# A minibinder for an LptE family protein

The target is an LptE family protein from Ignavibacteria, possibly a single domain of it. Its binding site spans helices, strands and loops, with hydrophobic side chains set among many aspartates.

Target sequence: MNCKKITIIYCLFVLTAIHNFTGCFYSFTGASVPSHLKTVAIPVFDDKSGYGDATLRESFTRKLTQKFIDDNTLMVAPKADADAILECTIVSVSPEVPQSVTSSENGTETVSVRRITVTVRAVFKDLVKKKTISEKRYSDYGDFDADTDVVIGRKQAVESAIDKISDDILLGTVSNW

Starting binder, 79 residues: VHELEMIFERLLERHREGAPKKQVRKLMYLFYKQHLRKAYKEFEAAMKAQPSLRVIRAYERKKRELKRAYERAIRELDA

Structure prediction before any mutation:
């Protein structure tokens, strides 16, 4: 039985391989990251707000799409090639409301800041597993100076709200796994 | 501030699992911005209810705590 030393060496080599294998397995057990979702489709927003700005749905879609491209956690792709879809609906754009008032020297109150609040519903779906991952509402506002031209002020306030809501949609989508 | 710190720990863990450093850094910044907006909304609501120096000082303290948490997270990411 001249092979006992060879058997011992082989067992030590196997144990070393198992030890290294355990390290690799530990790396694989960190696979809580959802690896099957690599691409996302972002269709044009549905606008159910009644706000009456025909460009709103496309402006929102462009802003959100750019944020996903810049983030690069999920690659933006056409629906036919996408692992997931992010369907967004503009639920409301509230009328501008007084946010602050300034007292004049005569004691008359004047509105100094107005606020527009935008609400979006985002539905994130897994197209591979055919499941809804999340459905969330996002709401934020933009403010504008009451002395500003109303058309310009409203547009700037809505764009500010869109920017904040788009950040929140991105964060709620890419940090949920 | 605790909530943001927990988010940063999860993001650091994602980086250890292979997420690119640049992507994790961007997400940390976006979450930091989100918590700053939340702190401002809470401050604004408190000032409307009862204006006071205590409310102002609490808001400034909250901003400093959020900034420290963010800077710590960035240092750990870059280490």
């Amino acid at each position: 039985m001249n092979c006992k030393k060879i058997t011992i060496i082989y067992c030590l080599f196997v144990l070393t391989a198992i030890h290294n294998f355990t390290g690799c397995f530990y790396s694989f057990t960190g696979a809580s990251v959802p690896s099957h979702l690599k691409t996302v489709a972002i269709p044009v927003f549905d606008d159910k707000s009644g706000y009456g700005d025909a460009t709103l749905r496309e402006s929102f879609t462009r802003k959100l799409t750019q944020k996903f491209i810049d983030d690069n956690t999920l690659m933006v792709a056409p629906k036919a090639d996408a692992d997931a879809i992010l369907e967004c609906t503009i639920v409301s754009v509230s009328p501008e409301v007084p946010q602050s008032v300034t007292s004049s020297e005569n004691g008359t109150e004047t509105v100094s800041v107005r606020r527009i609040t935008v609400t979006v519903r985002a539905v994130f779906k897994d197209l591979v597993k055919k499941k809804t991952i999340s459905e969330k509402r996002y709401s934020d506002y933009g403010d504008f100076d009451a002395d500003t031209d109303v058309v310009i002020g409203r547009k700037q306030a809505v764009e500010s709200a869109i920017d904040k809501i788009s950040d929140d949609i991105l964060l709620g989508t890419v940090s949920n796994w | 501030v605790h909530e943001l710190e927990m988010i940063f720990e999860r993001l650091l863990e994602r980086h250890r699992e292979g997420a690119p450093k640049k992507q994790v850094r961007k997400l940390m910044y976006l979450f930091y911005k989100q918590h700053l907006r939340k702190a401002y909304k809470e401050f604004e609501a408190a000032m409307k209810a009862q204006p006071s120096l205590r409310v102002i000082r609490a808001y400034e303290r909250k901003k400093r705590e959020l900034k420290r948490a963010y800077e710590r997270a960035i240092r750990e990411l870059d280490a």

All structures and changes in binding here come from computation, not measurement. Each variant mutates the working design, the best binder so far, and is compared with it.

## The binder's second helix

What happens to predicted binding if we change glutamate 17 to proline and leucine 30 to glutamate? It gets far weaker, with no reliable pose. The binder's Leu30 rests on the target's Leu171, a poor neighbor for a charge, while Glu17 only grazes the target. Proline may also disrupt the first helix, so either mutation could be responsible.

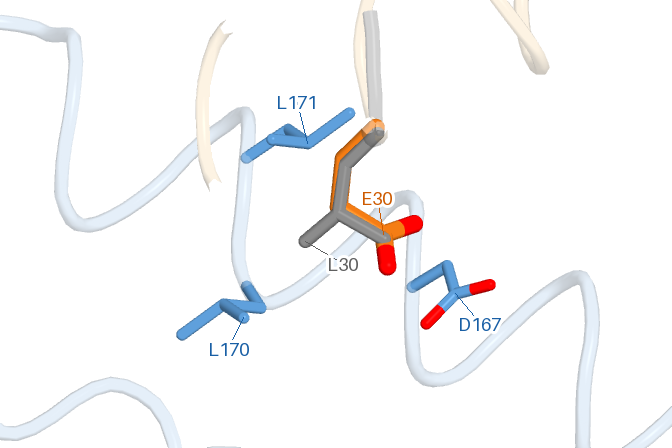
Leucine 30 to glutamate, overlaid on the earlier pose, with the old side chain gray, the new one orange, and target Asp167, Leu170 and Leu171 blue. These views use one predicted model apiece and draw its polar contacts as dashes; the text goes by what most predictions agree on, which may be fewer bonds.

If we swap leucine 30 to isoleucine and arginine 37 to lysine, does the modelled hold change? Yes, it weakens greatly, and the binder cannot be placed with confidence. Its Arg37 forms salt bridges with the target's Asp140 and Asp168, which lysine may struggle to span. Isoleucine, branched near the backbone, may also fit Leu171 less well.

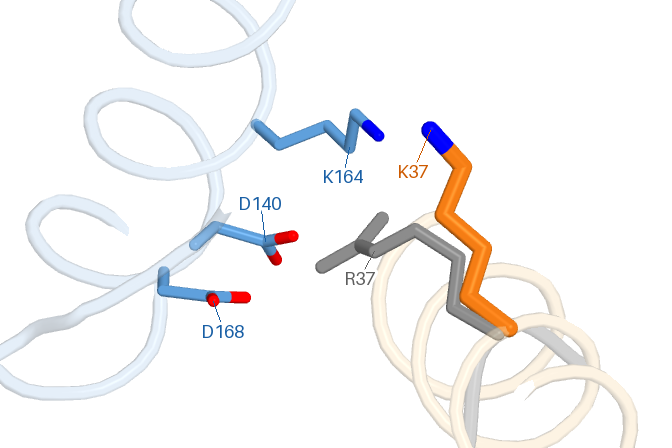
Arginine 37 to lysine, overlaid on the earlier pose, with target Asp140, Lys164 and Asp168.

Should I prioritize phenylalanine 31 to methionine? No, predicted binding falls steeply, leaving no trustworthy pose. The binder's Phe31 lies against the target's Leu171 and Ser175. Methionine is hydrophobic too, so the ring's broad, rigid shape probably matters.

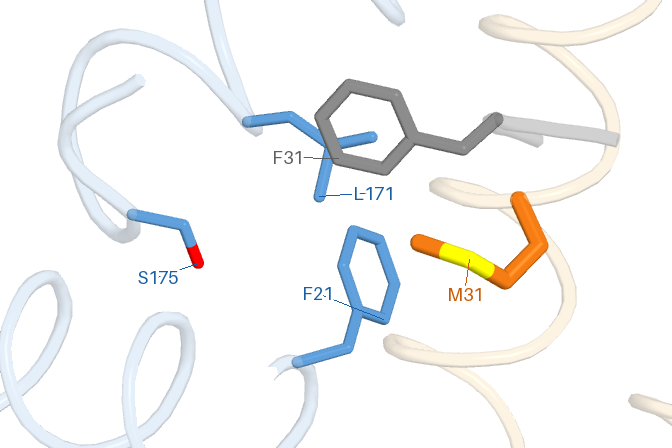
Phenylalanine 31 to methionine, with target Phe21, Leu171 and Ser175.

Before I order glutamine 23 to methionine with arginine 37 to glutamine, does the pair hurt binding? Yes, badly, according to the prediction, which finds no convincing pose. Methionine cannot readily reproduce the binder's hydrogen bond from Gln23 to the target's Thr73, and glutamine lacks the charge for Arg37's salt bridges. Either could explain the drop.

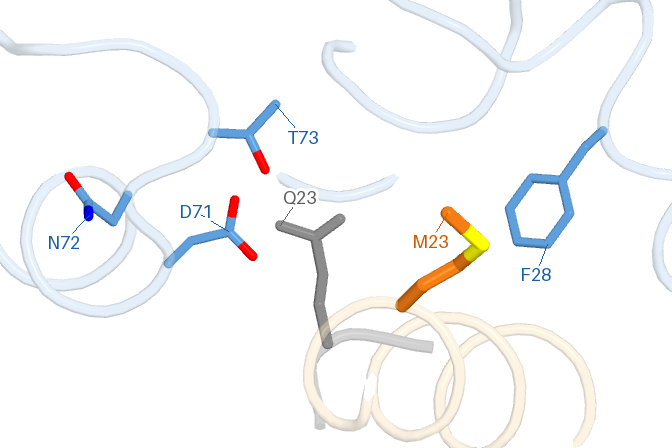
Glutamine 23 to methionine, with target Phe28, Asp71, Asn72 and Thr73.

Up, down or flat: where does tyrosine 40 to arginine send predicted binding? Up, and the variant becomes the working design. Both side chains only brush the target's Tyr141, so local contacts don't explain the gain. Elsewhere, the binder's Ile7 and Phe31 now meet the target's Trp177.

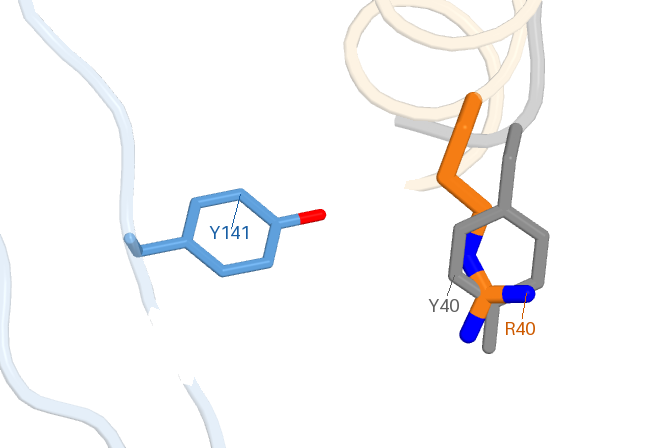
Tyrosine 40 to arginine, with target Tyr141.

## Around the target's Asp71 and Tyr141

Good or bad for modelled binding: lysine 26 to tyrosine with leucine 27 to arginine? Good, and both are carried forward. The binder's Lys26 has no lasting contact, whereas Tyr26 lies against the target's Asp70 and Asp71. Leu27 hardly reaches the target, but Arg27 forms a salt bridge with Asp71, hydrogen bonds to Thr73 and Ser175, and presses on Val174.

The pose shifts: the binder's Arg14 meets the target's Gly30, its Gln34 leaves Leu171, and the Trp177 contacts disappear. The new contacts apparently outweigh these losses, though this variant cannot divide the credit.

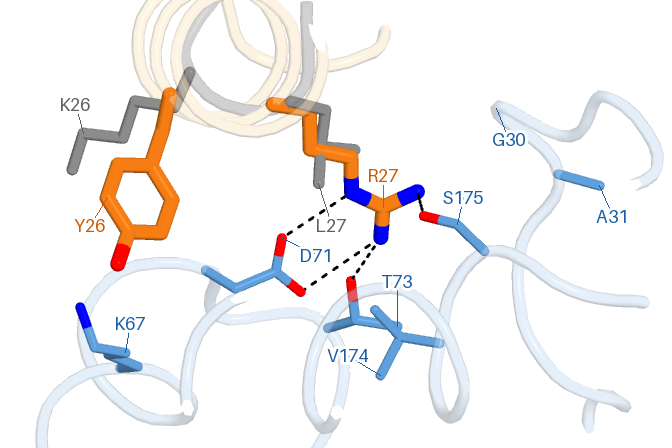
Leucine 27 to arginine and lysine 26 to tyrosine, with target Gly30, Ala31, Lys67, Asp71, Thr73, Val174 and Ser175.

What does the model expect from isoleucine 7 to glutamine with glutamate 44 to glutamine? Much weaker binding. The binder's Glu44 has a salt bridge to the target's Arg115 and a hydrogen bond to Tyr141, and neutral Gln44 only skims them. Polar Gln7 gives up Ile7's contact with the target's Phe28, and the binder's Arg14 leaves Gly30. Losses on both helices may contribute.

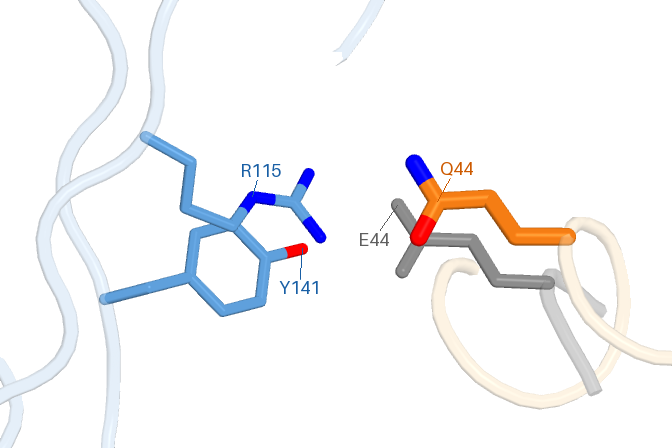
Glutamate 44 to glutamine, with target Arg115 and Tyr141.

With glutamine 23 to glutamate and glutamine 34 to glutamate, does the binder hold on differently? Yes, its predicted hold is far poorer, with no dependable pose. Its Gln23 hydrogen bonds to the target's Thr73 and Asp71 backbone, and its Gln34 to Asp168. Each mutation removes a hydrogen bond donor and puts negative charge beside an aspartate, so repulsion is plausible.

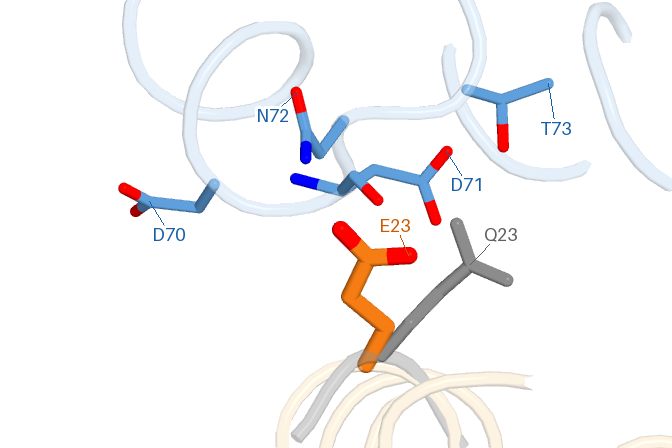
Glutamine 23 to glutamate, overlaid on the earlier pose, with target Asp70, Asp71, Asn72 and Thr73.

Does glutamine 23 to tyrosine with glutamine 34 to asparagine deserve priority? No, computed binding drops sharply and the pose is uncertain. Neither adds charge, but tyrosine may crowd the target around Asp71 and Thr73, and the shorter asparagine may not reach Asp168.

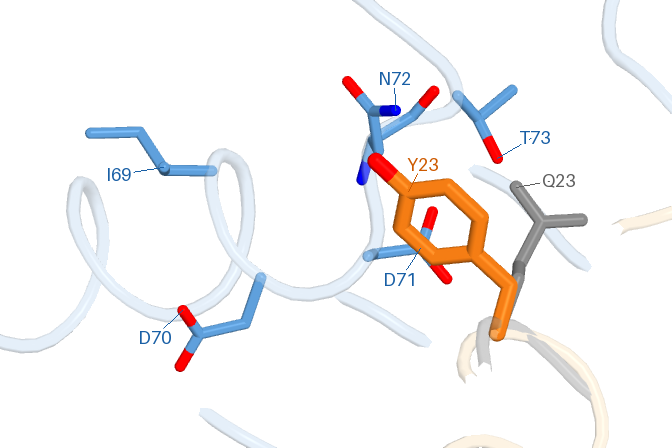
Glutamine 23 to tyrosine, overlaid on the earlier pose, with target Ile69, Asp70, Asp71, Asn72 and Thr73.

Would ordering glutamine 23 to threonine with lysine 63 to arginine cost me binding? No, it is predicted to help, and both join the working design. Thr23 still sits against the target's Asp71 and hydrogen bonds to its backbone, but loses the bond to Thr73. Position 63, on the binder's third helix, has no steady contact either way. Contacts don't account for the gain, and neither mutation is tested alone.

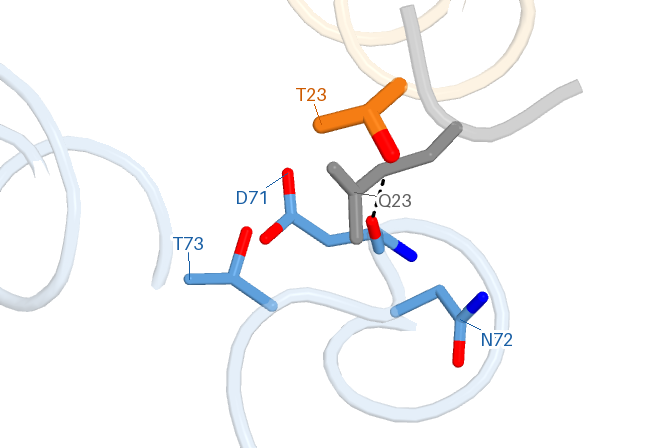
Glutamine 23 to threonine, with target Asp71, Asn72 and Thr73.

## Binder positions 17, 26, 27 and 44

Does arginine 27 to isoleucine move modelled binding up, down or not at all? Far down. Ile27 touches the target's Leu171 but gives up the salt bridge to Asp71 and the hydrogen bonds to Thr73 and the Val174 backbone. The pose shifts, parting the binder's Tyr26 from the target's Leu170. Even separating the like charges of binder Lys33 and target Lys67 does not appear to compensate.

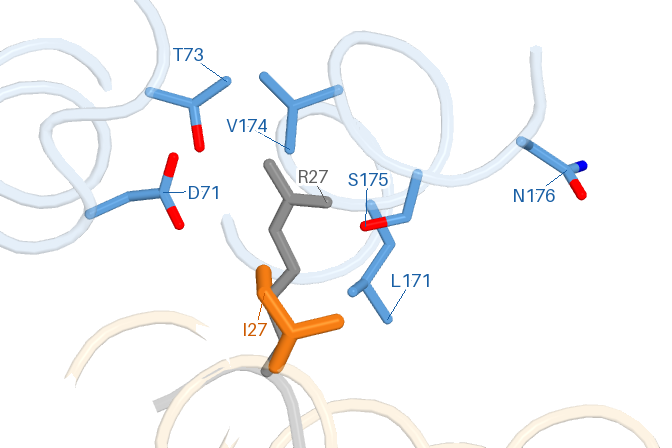
Arginine 27 to isoleucine, with target Asp71, Thr73, Leu171, Val174, Ser175 and Asn176.

Is glutamate 17 to glutamine with glutamate 44 to tryptophan good or bad? Very bad for predicted binding, and no credible pose emerges. The binder's Glu17 only skims the target's Ser27, so suspicion falls more on Trp44, which is bulky and cannot form Glu44's salt bridge with the target's Arg115.

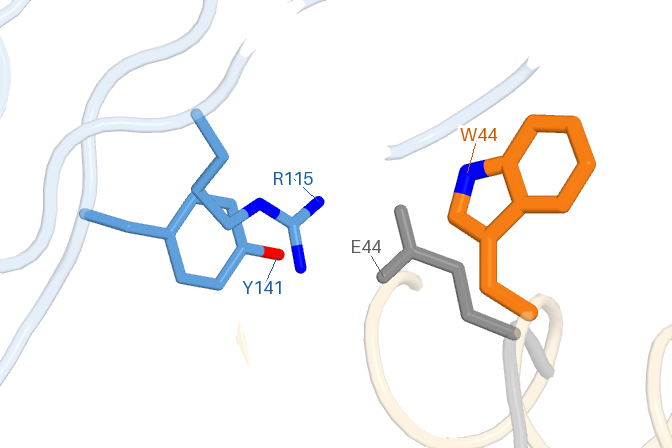
Glutamate 44 to tryptophan, with target Arg115 and Tyr141.

What happens if we revert arginine 27 to leucine? Predicted binding gets much weaker. Leu27 makes only glancing contact with the target's Asp71, Leu171, Val174 and Ser175, although the binder's Gln34 regains Leu171. Since Tyr26 stays, this isolates the value of Arg27 in the working design, probably through its reach, charge and hydrogen bonds.

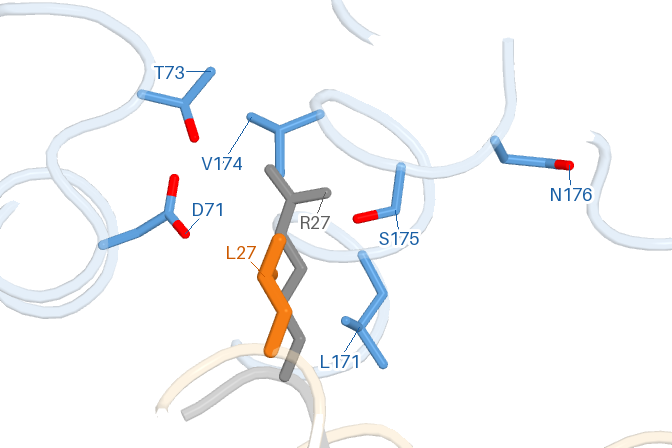
Arginine 27 to leucine, with target Asp71, Thr73, Leu171, Val174, Ser175 and Asn176.

If we swap in glutamate 17 to tyrosine, is the hold any different? Not really; it is computed to be about the same, and the working design keeps Glu17. That residue scarcely meets the target's Ser27, and Tyr17 has no stable contact, so there seems little to gain or lose.

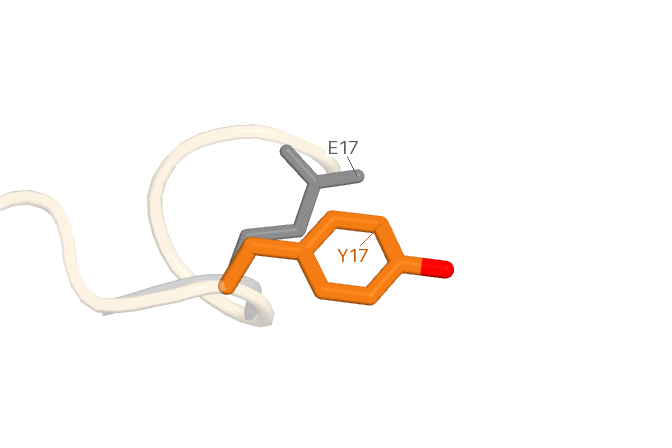
Glutamate 17 to tyrosine, with the old binder overlaid on the new pose and no target residue close enough to draw.

Should I prioritize tyrosine 26 to methionine with arginine 27 to phenylalanine? No, expected binding falls a long way, with no secure pose. Methionine replaces the ring lying on the target's Asp70, Asp71 and Leu170, and phenylalanine cannot supply Arg27's polar contacts. The earlier losses at position 27 suggest that mutation could suffice, leaving methionine's effect unknown.

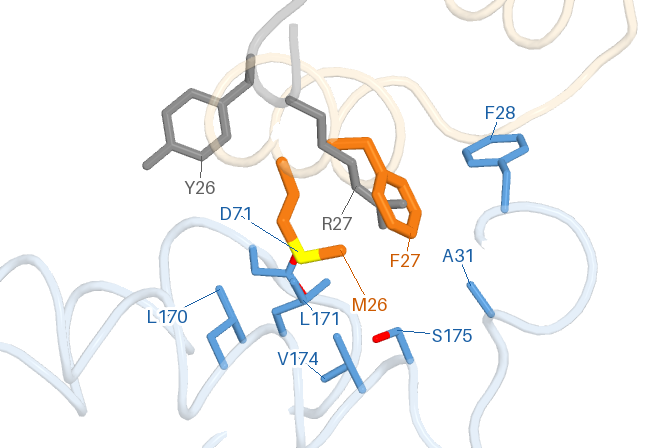
Arginine 27 to phenylalanine and tyrosine 26 to methionine, with target Phe28, Ala31, Asp71, Leu170, Leu171, Val174 and Ser175.

## The whole interface

The best design carries Thr23, Tyr26, Arg27, Arg40 and Arg63. It is predicted to bind far better than the starting binder, with a confidently modelled interface.

Its sequence: VHELEMIFERLLERHREGAPKKTVRYRMYLFYKQHLRKARKEFEAAMKAQPSLRVIRAYERKRRELKRAYERAIRELDA

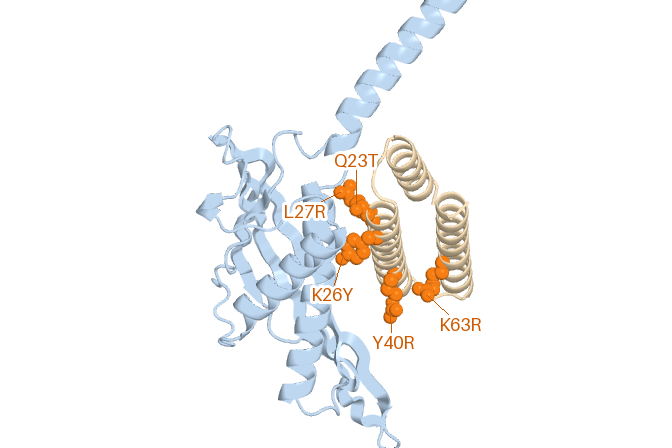
The final complex, with the target pale blue, the binder pale orange, and side chains that differ from the start as orange spheres.

What does this target want from a binder? The predictions favor a helix with a hydrophobic center flanked by matched polar groups. The binder's Leu30 and Phe31 cover the target's Leu171, and Arg27 ties together Asp71, Thr73 and Val174. Phe31 and Arg27 have the clearest support from single mutations, along with Arg40, whose benefit is unexplained.

With less certainty, the predictions favor a small polar residue at binder position 23 and an aromatic ring at 26, both beside the target's Asp71. Further along, the binder's Gln34 bonds to Asp168, its Lys33, Arg37 and Lys41 offer positive charge to Asp167, Asp168 and Asp140, and its Glu44 pairs with Arg115.

They argue against hydrophobic residues at binder position 27 and methionine at 31. Paired mutations also caution against acids at 23, 30 or 34, shorter side chains at 34 or 37, and removing the charge at 44.